Nanobody variants against a Bacteroidota thioredoxin

Target, thioredoxin from Bacteroidota: METFDDIIKGDKPVLVDFFATWCGPCKVLSPTVEALGKELAGQVRVLKIDVDKNEALARQLRIQSVPTLIIFKKGEIVWRSSGVMDYGSLLQKVQSYID

Starting nanobody (VHH): QVQLVESGGALVQPGGSLRLSCAASGFTSGYYAWRWYRQAPGKEREWVAGIDWDGSDTSYEDSVEGRFTISRDDARNTVYLQMNSLKPEDTAVYYCTKAQLSPSGFRFKDYWGQGTQVTVSS

Predicted starting complex, target first:
């Protein structure tokens, strides 16, 4: 089984969407993240992490709000943003970390 | 100043029902989502249920879905957890907490009350 650590240490950037199931704004962001993952298939890996079901990880990464987006590259956080974000802005940001 | 008070915990038989309450005071003006968590002895705290700021969305941990119902009374600044078909594995101290609505999401509030003990035993 592939762990979170295994995924973020891979050779592609990883975009992680930290969300909660009761969070309306998270549901607004979800299609944006899904569409971006489809657009950039093979170049970026996309994960969705429920903060309530992954409380220890969320605390470790200091997730203080939902939704929160984090981009990992080679196991390191390279970018982090809280709140809903539009497709164009997110795409441009993620593309900036693709080699 | 900021206070959360959980109540309604009791000893009940398997298959029984309880209604928990959580009353809030001292929070800044705004719109809030509510969450229920629980912690059994020797275990990590786990999320149980959540409700959006306007009540439009509710969600539940898999093992309680269909048995527990979260609801809110904004006039009384109170959230409830109706627990039906209780099982021994539901035994825990139950806590509530709030997250504040912001322009683009929710910000967590890290306030805890004393919790309320629920014990399901024959």
């Amino acid at each position: 089984m592939e762990t979170f650590d295994d995924i973020i240490k891979g050779d592609k950037p990883v975009l992680v969407d930290f969300f909660a199931t009761w969070c309306g704004p998270c549901k607004v962001l979800s299609p944006t993240v899904e569409a971006l993952g489809k657009e950039l298939a093979g170049q970026v890996r996309v994960l969705k992490i429920d903060v309530d079901k992954n409380e220890a990880l969320a605390r470790q990464l200091r997730i203080q709000s939902v939704p929160t987006l984090i981009i990992f590259k080679k196991g390191e956080i390279v970018w982090r943003s809280s709140g809903v974000m539009d497709y164009g802005s997110l795409l441009q940001k993620v593309q900036s970390y693709i080699d | 100043q900021v206070q959360l008070v959980e109540s309604g915990g009791a000893l009940v038989q398997p298959g029984g029902s309880l209604r928990l309450s959580c009353a809030a005071s001292g929070f800044t003006s705004g719109y809030y989502a509510w969450r229920w968590y629980r912690q059994a002895p020797g275990k990590e705290r786990e999320w149980v249920a959540g409700i959006d700021w306007d009540g439009s969305d509710t969600s539940y941990e898999d093992s309680v879905e269909g048995r527990f119902t979260i609801s809110r009374d904004d006039a009384r600044n109170t959230v409830y957890l109706q627990m039906n078909s209780l099982k021994p594995e539901d035994t825990a101290v139950y806590y509530c907490t709030k997250a504040q609505l912001s322009p683009s999401g929710f910000r967590f509030k890290d306030y805890w009350g004393q919790g309320t003990q629920v014990t399901v035993s024959s």

The site centred on target W22, in the loop carrying thioredoxin's redox-active WCGPC motif. In the starting design, side chains from CDR1, CDR3 and the framework surrounded this tryptophan. CDR3 also formed backbone hydrogen bonds with target Q64, V66 and V84 in neighbouring loops, while salt bridges elsewhere reached target K27, D52 and E55.

All structures were generated by a model, and effects on binding were predicted by scoring them, not measured. Numbering is sequential along each chain and follows no antibody scheme. Residues belong to the nanobody unless marked as the target's; both chains have a D52. Each mutant was built on and compared with the baseline, the best design up to that point, and its edits were dropped unless stated otherwise.

1. F108P replaced a CDR3 phenylalanine that lay against target W22, V51 and I63 through V66, and shared a backbone hydrogen bond with target Q64. The edit was predicted to impair binding severely. No reliable complex emerged. Proline lacks both the aromatic ring and a backbone NH, so it probably gave up packing and backbone pairing together.

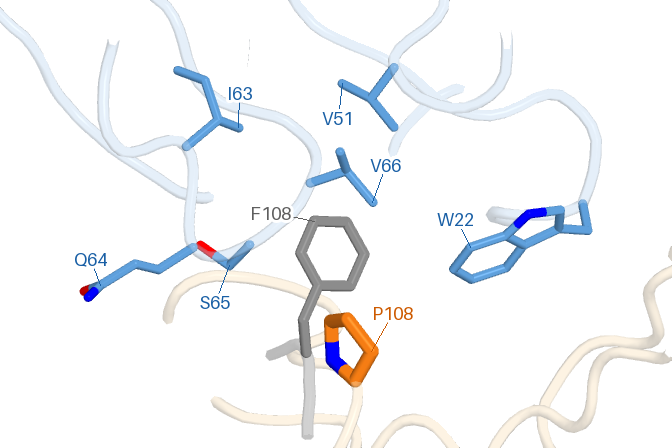
F108P is shown with the old side chain in gray, the new one in orange, and target W22, V51 and I63 through V66 in blue. These views use one predicted model apiece and draw its polar contacts as dashes; the text counts only contacts that most of the models share.

2. G50V/I51F enlarged two CDR2 residues that only grazed target W22. This mutant was inferior by the score. V50 now rested on the tryptophan and F51 stayed marginal. Elsewhere, Y37 reached target E55 and E44 paired with target R59, but D57 lost its salt bridge to target K27 and S59 its packing on target T21. The added bulk may have displaced that part of CDR2.

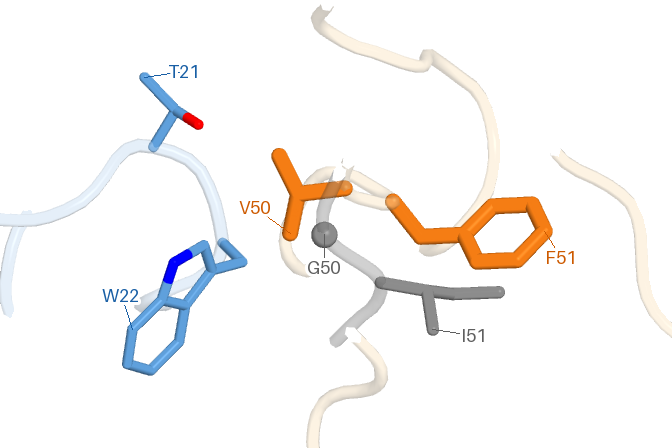
G50V/I51F is shown beside target T21 and W22.

3. R35N/D52S changed R35 in CDR1, which lay against target W22 and formed a salt bridge with target D52, and the nanobody's own D52, which brushed target W22 and G24. Predicted binding diminished sharply, and the nanobody could not be placed with confidence. A short, neutral asparagine would struggle to fill either role of the arginine, although the serine may also have contributed.

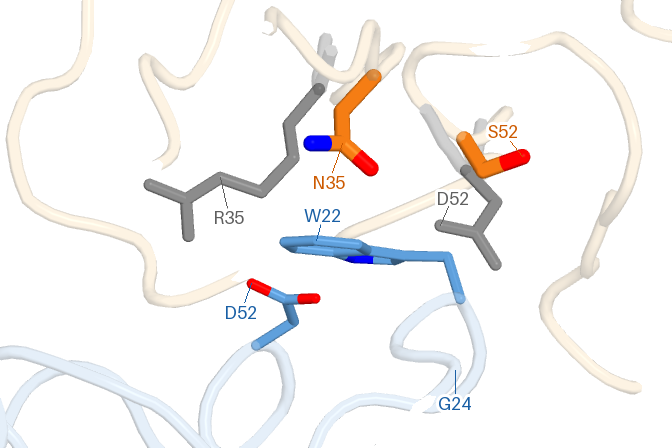
R35N/D52S appears with target W22, G24 and D52.

4. A99Y/F106N altered two CDR3 residues in contact with target W22. F106 also touched target C23 and P25 and made a backbone hydrogen bond with target V66. By the score, the pair was far inferior to the baseline. There was no dependable structure to inspect. Tyrosine may have crowded the tryptophan, asparagine may have left a nonpolar patch uncovered, or both.

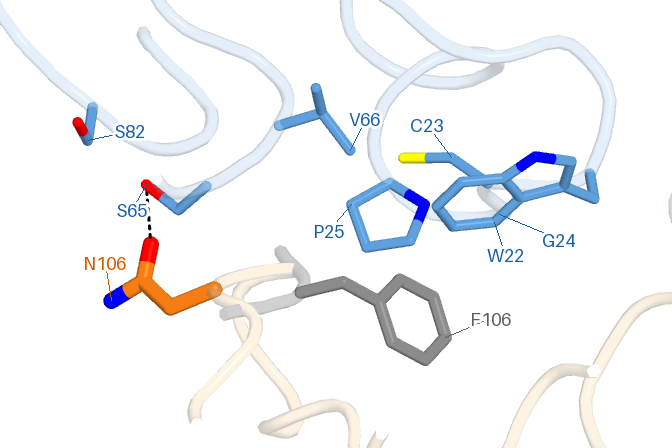
F106N is shown among target residues including W22, C23, P25 and V66.

5. S104L replaced a CDR3 serine that sat against target G83 and hydrogen-bonded through its backbone to target V84. Predicted binding was essentially unchanged. Leucine kept both contacts and added packing on target V84. The position seemed to work mainly through its backbone, which either residue could supply.

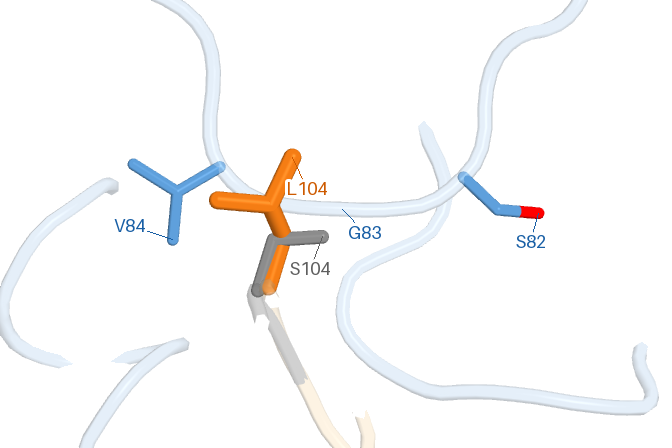
S104L is shown next to target S82, G83 and V84.

6. D52Y put an aromatic ring in place of the CDR2 aspartate that lightly touched target W22 and G24. This single edit was predicted to diminish binding greatly, and it left the binding geometry uncertain. A light contact need not mean spare room, and tyrosine was probably too large to sit so near the target loop.

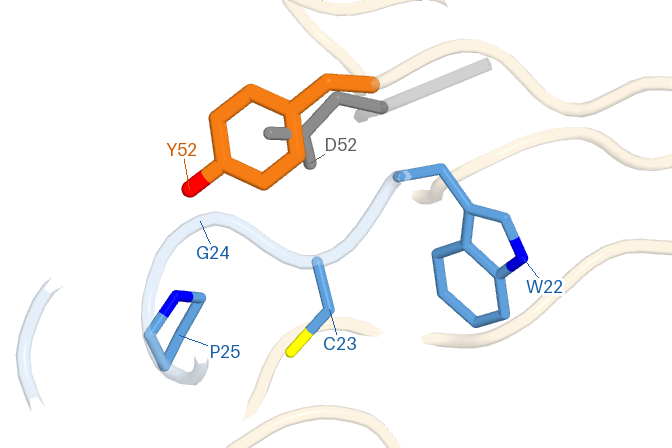
The nanobody's D52Y appears with target W22, C23, G24 and P25.

7. A33M/R107S changed a CDR1 alanine packed against target W22 and a CDR3 arginine that skimmed target Q64 and S65. The mutant was far inferior by the score and gave no trustworthy pose. Methionine plausibly overfilled the space beside the tryptophan, but its effect was not separated from that of R107S.

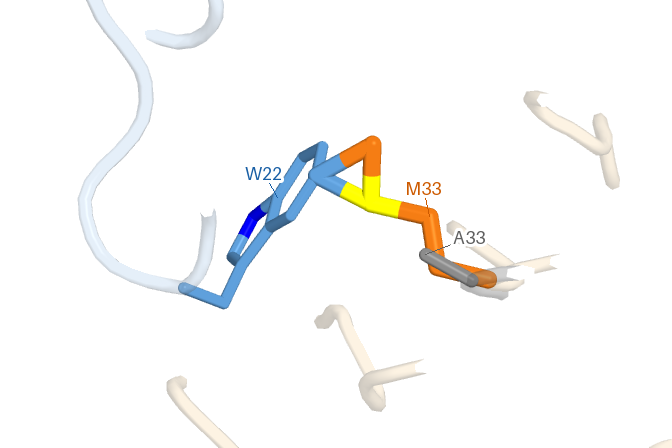
A33M is shown beside target W22.

8. R35L/G50R removed the arginine that engaged target W22 and D52, and introduced one at a glycine in faint contact with target W22. Together the edits were predicted to impair binding heavily. No convincing complex was obtained. The new arginine apparently could not stand in for the old salt bridge, and it may itself have crowded the site.

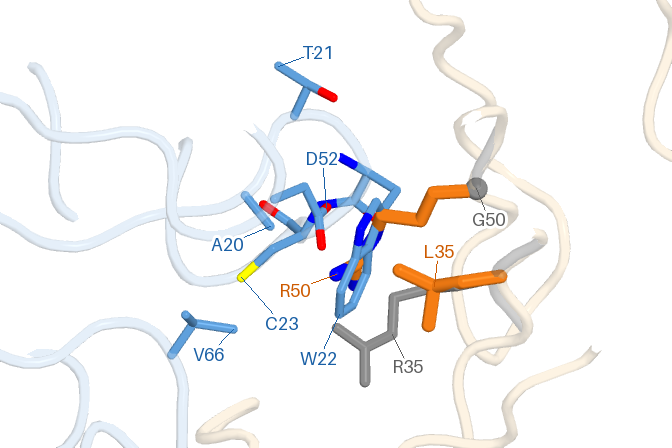
R35L/G50R is laid onto the earlier design's pose, near target residues including T21, W22 and D52.

9. D57I exchanged the CDR2 aspartate that formed a salt bridge with target K27 for a branched hydrophobic residue. It was predicted to boost binding greatly and became the baseline. I57 packed against both target W22 and K27. An exposed salt bridge often yields little because water competes for both charges, so covering the tryptophan and the lysine's hydrocarbon stem was probably worth more.

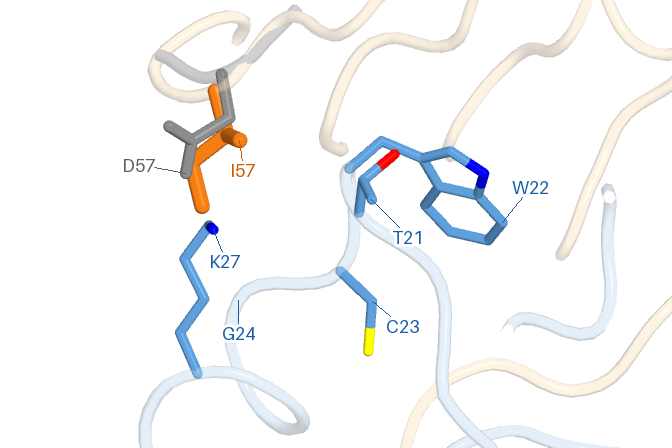
D57I is shown with target T21 through G24 and K27.

10. F106Y/R107N added a hydroxyl to the ring lying on target W22, C23 and P25, and replaced the arginine at the fringe of target Q64 and S65. The mutant was superior by the score, and both edits were carried forward. Y106 and N107 made the same contacts as their predecessors. Nearby, A99 settled against target W22, and S104 packed on target G83 while its backbone bond moved from target G83 to V84; W47 lost contact with target K53. CDR3 may have seated better, though neither edit could be credited alone.

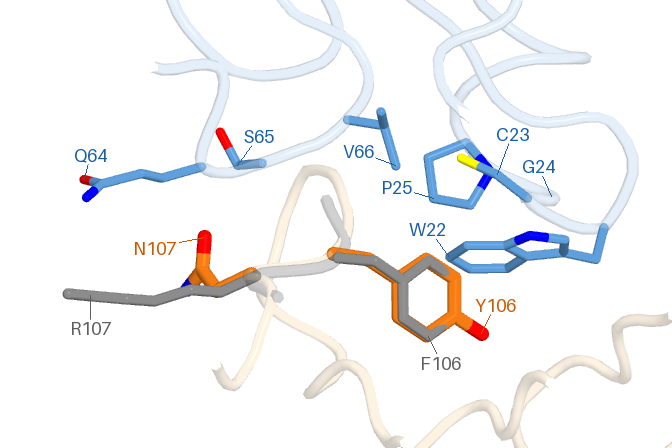
F106Y/R107N appears with target W22 through P25 and Q64 through V66.

11. S102V/G105M changed two CDR3 residues, a serine with no stable target contact and a glycine that grazed target P25, V66 and P67. The pair was predicted to improve binding and joined the baseline. V102 still had no stable contact, whereas M105 lay against target S82 and G83. L101 also reached target P25 and W47 gained contacts with target D52 and K53, while S59 lost a hydrogen bond to the backbone of target W22. Methionine probably widened the buried surface, but valine could have helped by shaping the loop.

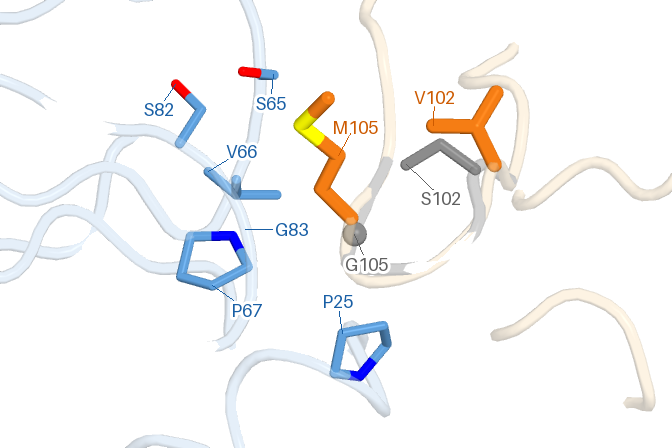
S102V/G105M is shown with target residues including P25, P67, S82 and G83.

12. N107R restored arginine where asparagine had only brushed target Q64 and S65. The result was far inferior by the score. R107 touched those residues just as lightly, yet the whole nanobody shifted. Y31 moved onto target G24 and P25, R35 left target W22, and Y37 and W47 lost their hydrogen bonds to target D52. Those losses could account for the drop, but the contacts at position 107 did not explain the shift.

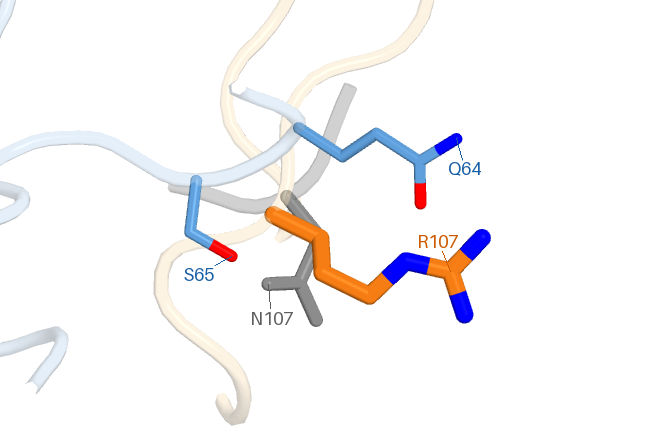
N107R is shown beside target Q64 and S65.

13. Y31K/N107R combined the same edit near target Q64 and S65 with replacement of a CDR1 tyrosine that had no lasting target contact. This mutant was about level with the baseline by the score. K31 made no stable contact and R107 remained peripheral. W47 lost its packing on target K53, and the nanobody's D52 its hydrogen bond to the backbone of target G24. Arginine at 107 therefore seemed tolerable in some settings, arguing against a simple clash.

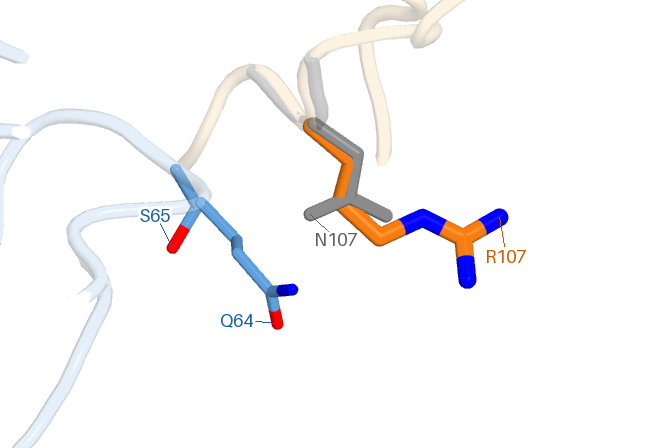
The N107R edit of this pair appears with target Q64 and S65.

14. N107R/K109D again replaced the asparagine bordering target Q64 and S65, and reversed the charge of a CDR3 lysine without a steady target partner. Little change in binding was predicted. Neither new residue engaged the target firmly, and the hydrogen bond to target G24 was lost, as was packing by A99 and L101. The large penalty in mutant 12 thus appeared tied to its shifted pose more than to arginine itself.

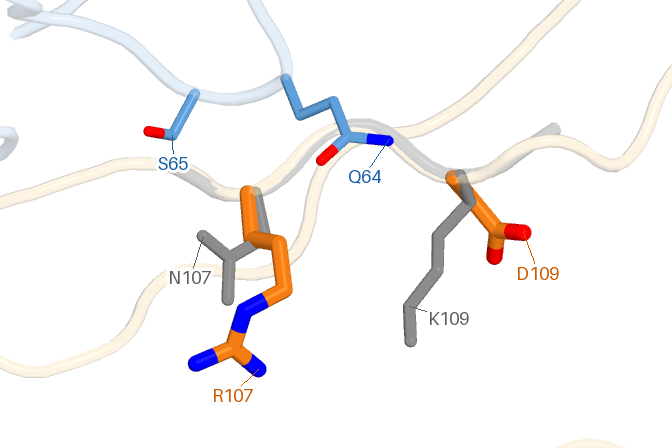
N107R/K109D is shown with target Q64 and S65.

15. Y31K alone replaced the CDR1 tyrosine that lacked a stable contact in the baseline. It was predicted to leave binding much as it was. K31 likewise found no partner, N107 gained a hydrogen bond to target S65, and the nanobody's D52 lost its bond to target G24. Position 31 probably lay too far out in this pose to matter much.

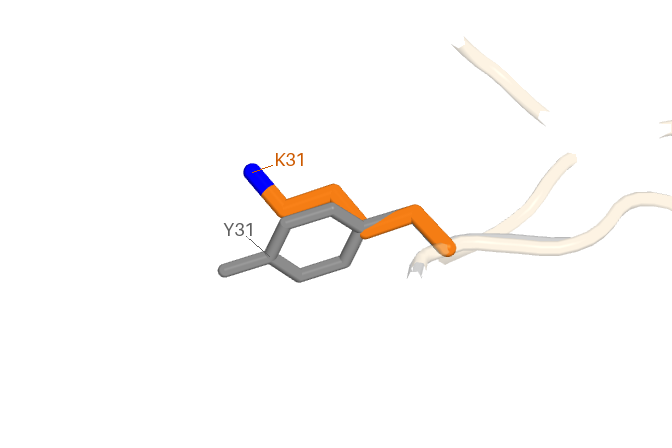
Y31K is shown with no target residue close enough to be drawn.

16. R35F/N107E replaced the arginine that contacted target W22 and D52, along with the asparagine at the edge of target Q64 and S65. The edits were predicted to diminish binding. F35 still packed on the tryptophan but could form no salt bridge, and E107 stayed marginal. The hydrogen bonds from Y37 and W47 to target D52 disappeared, as did the salt bridge from R45 to target E55. R35 may have organised this polar network, although the added acid could share the blame.

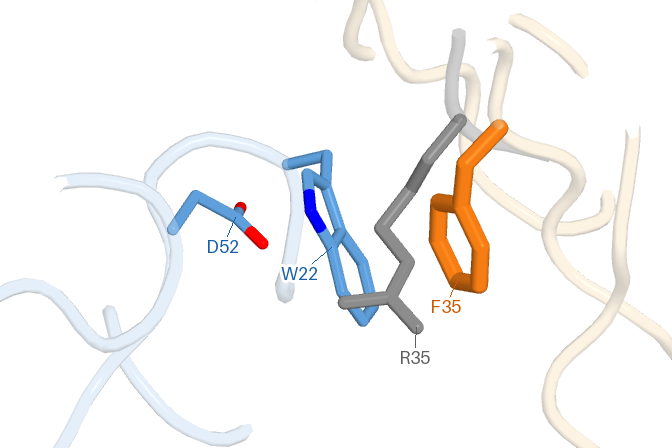
R35F is shown with target W22 and D52.

17. M105S/N107R shortened the methionine resting on target S82 and G83 and changed the asparagine that skimmed target Q64 and S65. By the score, this mutant was inferior. S105 held no stable contact, R107 remained at the fringe, and the nanobody shifted much as in mutant 12, losing contacts with target W22 and D52. Removing the methionine's packing may have hurt, but N107R had produced such a shift on its own.

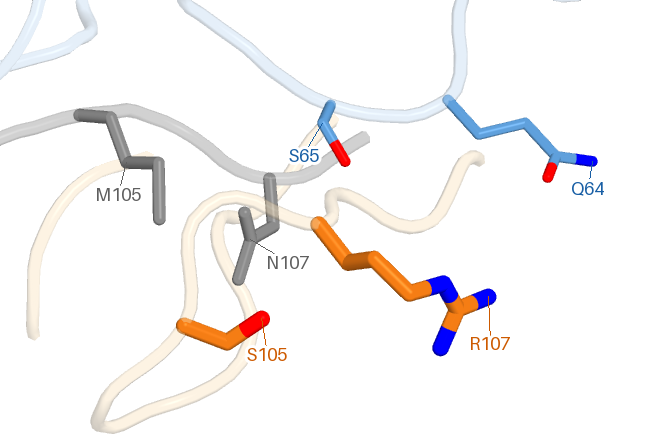
M105S/N107R appears near target Q64 and S65, with the old binder laid onto the new pose.

18. Y106F/N107Y removed the hydroxyl from the ring covering target W22, C23 and P25, and put tyrosine at the position lightly touching target Q64 and S65. The combination was predicted to impair binding. F106 retained the ring's contacts, Y107 packed on target S65, and S104 gained a hydrogen bond to target V84. However, W47 lost its bond to target D52, A99 left target W22, and L101 left target P25. These scattered losses apparently outweighed the gains.

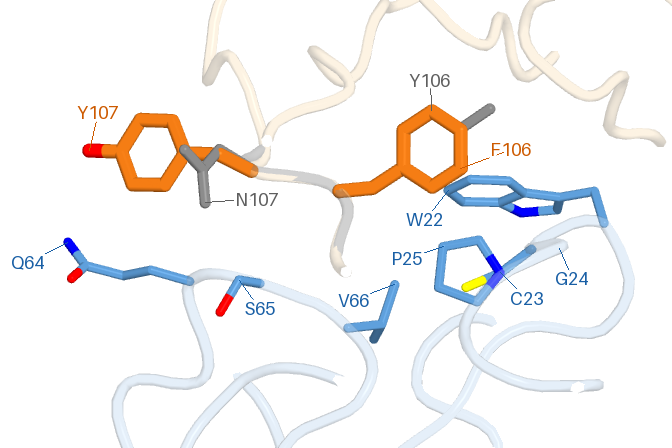
Y106F/N107Y is shown with target W22 through P25 and Q64 through V66.

19. I57D/M105G returned two positions to their starting residues, removing the isoleucine on target W22 and K27 and the methionine on target S82 and G83. Predicted binding was greatly diminished. Neither D57 nor G105 kept a stable contact, and the pose shifted, taking R35 off target W22 and disturbing the hydrogen bonds to target D52. The two hydrophobic side chains had probably helped hold the nanobody in place, consistent with mutants 9 and 11.

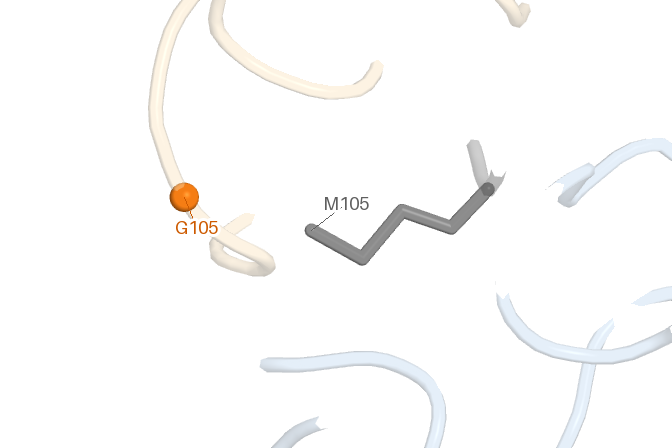
M105G is shown with the old binder laid onto the new pose and no target residue near enough to draw.

The best design overall was mutant 11, which carried D57I/S102V/G105M/F106Y/R107N relative to the start. It was far superior to the starting design by the score, and its interface was predicted with confidence.

Final nanobody: QVQLVESGGALVQPGGSLRLSCAASGFTSGYYAWRWYRQAPGKEREWVAGIDWDGSITSYEDSVEGRFTISRDDARNTVYLQMNSLKPEDTAVYYCTKAQLVPSMYNFKDYWGQGTQVTVSS

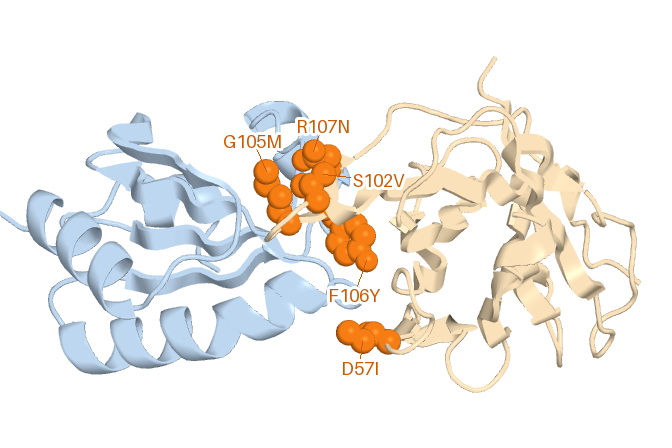
The whole final complex is shown with the target in pale blue, the nanobody in pale orange, and side chains that differ from the start as orange spheres.

For this target, the predictions favored a binder that enclosed target W22 closely. That meant aromatic rings at 106 and 108, W47 in the framework, and a hydrophobic residue at 57, where isoleucine gave the only gain traced to a single edit. They also favored arginine at 35, supported by Y37 and W47, facing the acidic target D52. CDR3 was best placed with its backbone paired to target Q64, V66 and V84, and with methionine at 105 reaching target S82 and G83, although M105 arrived together with V102, as Y106 did with N107.

The predictions disfavored proline at 108, mutants that removed R35, and mutants that added bulk beside target W22 at 33, 50, 52 or 99, though of those four only 52 was tested alone. Asparagine was the safest residue at 107, where arginine sometimes came with a shifted pose. The edits tried at 31, 104 and 109 appeared tolerated but offered no predicted gain over the baseline.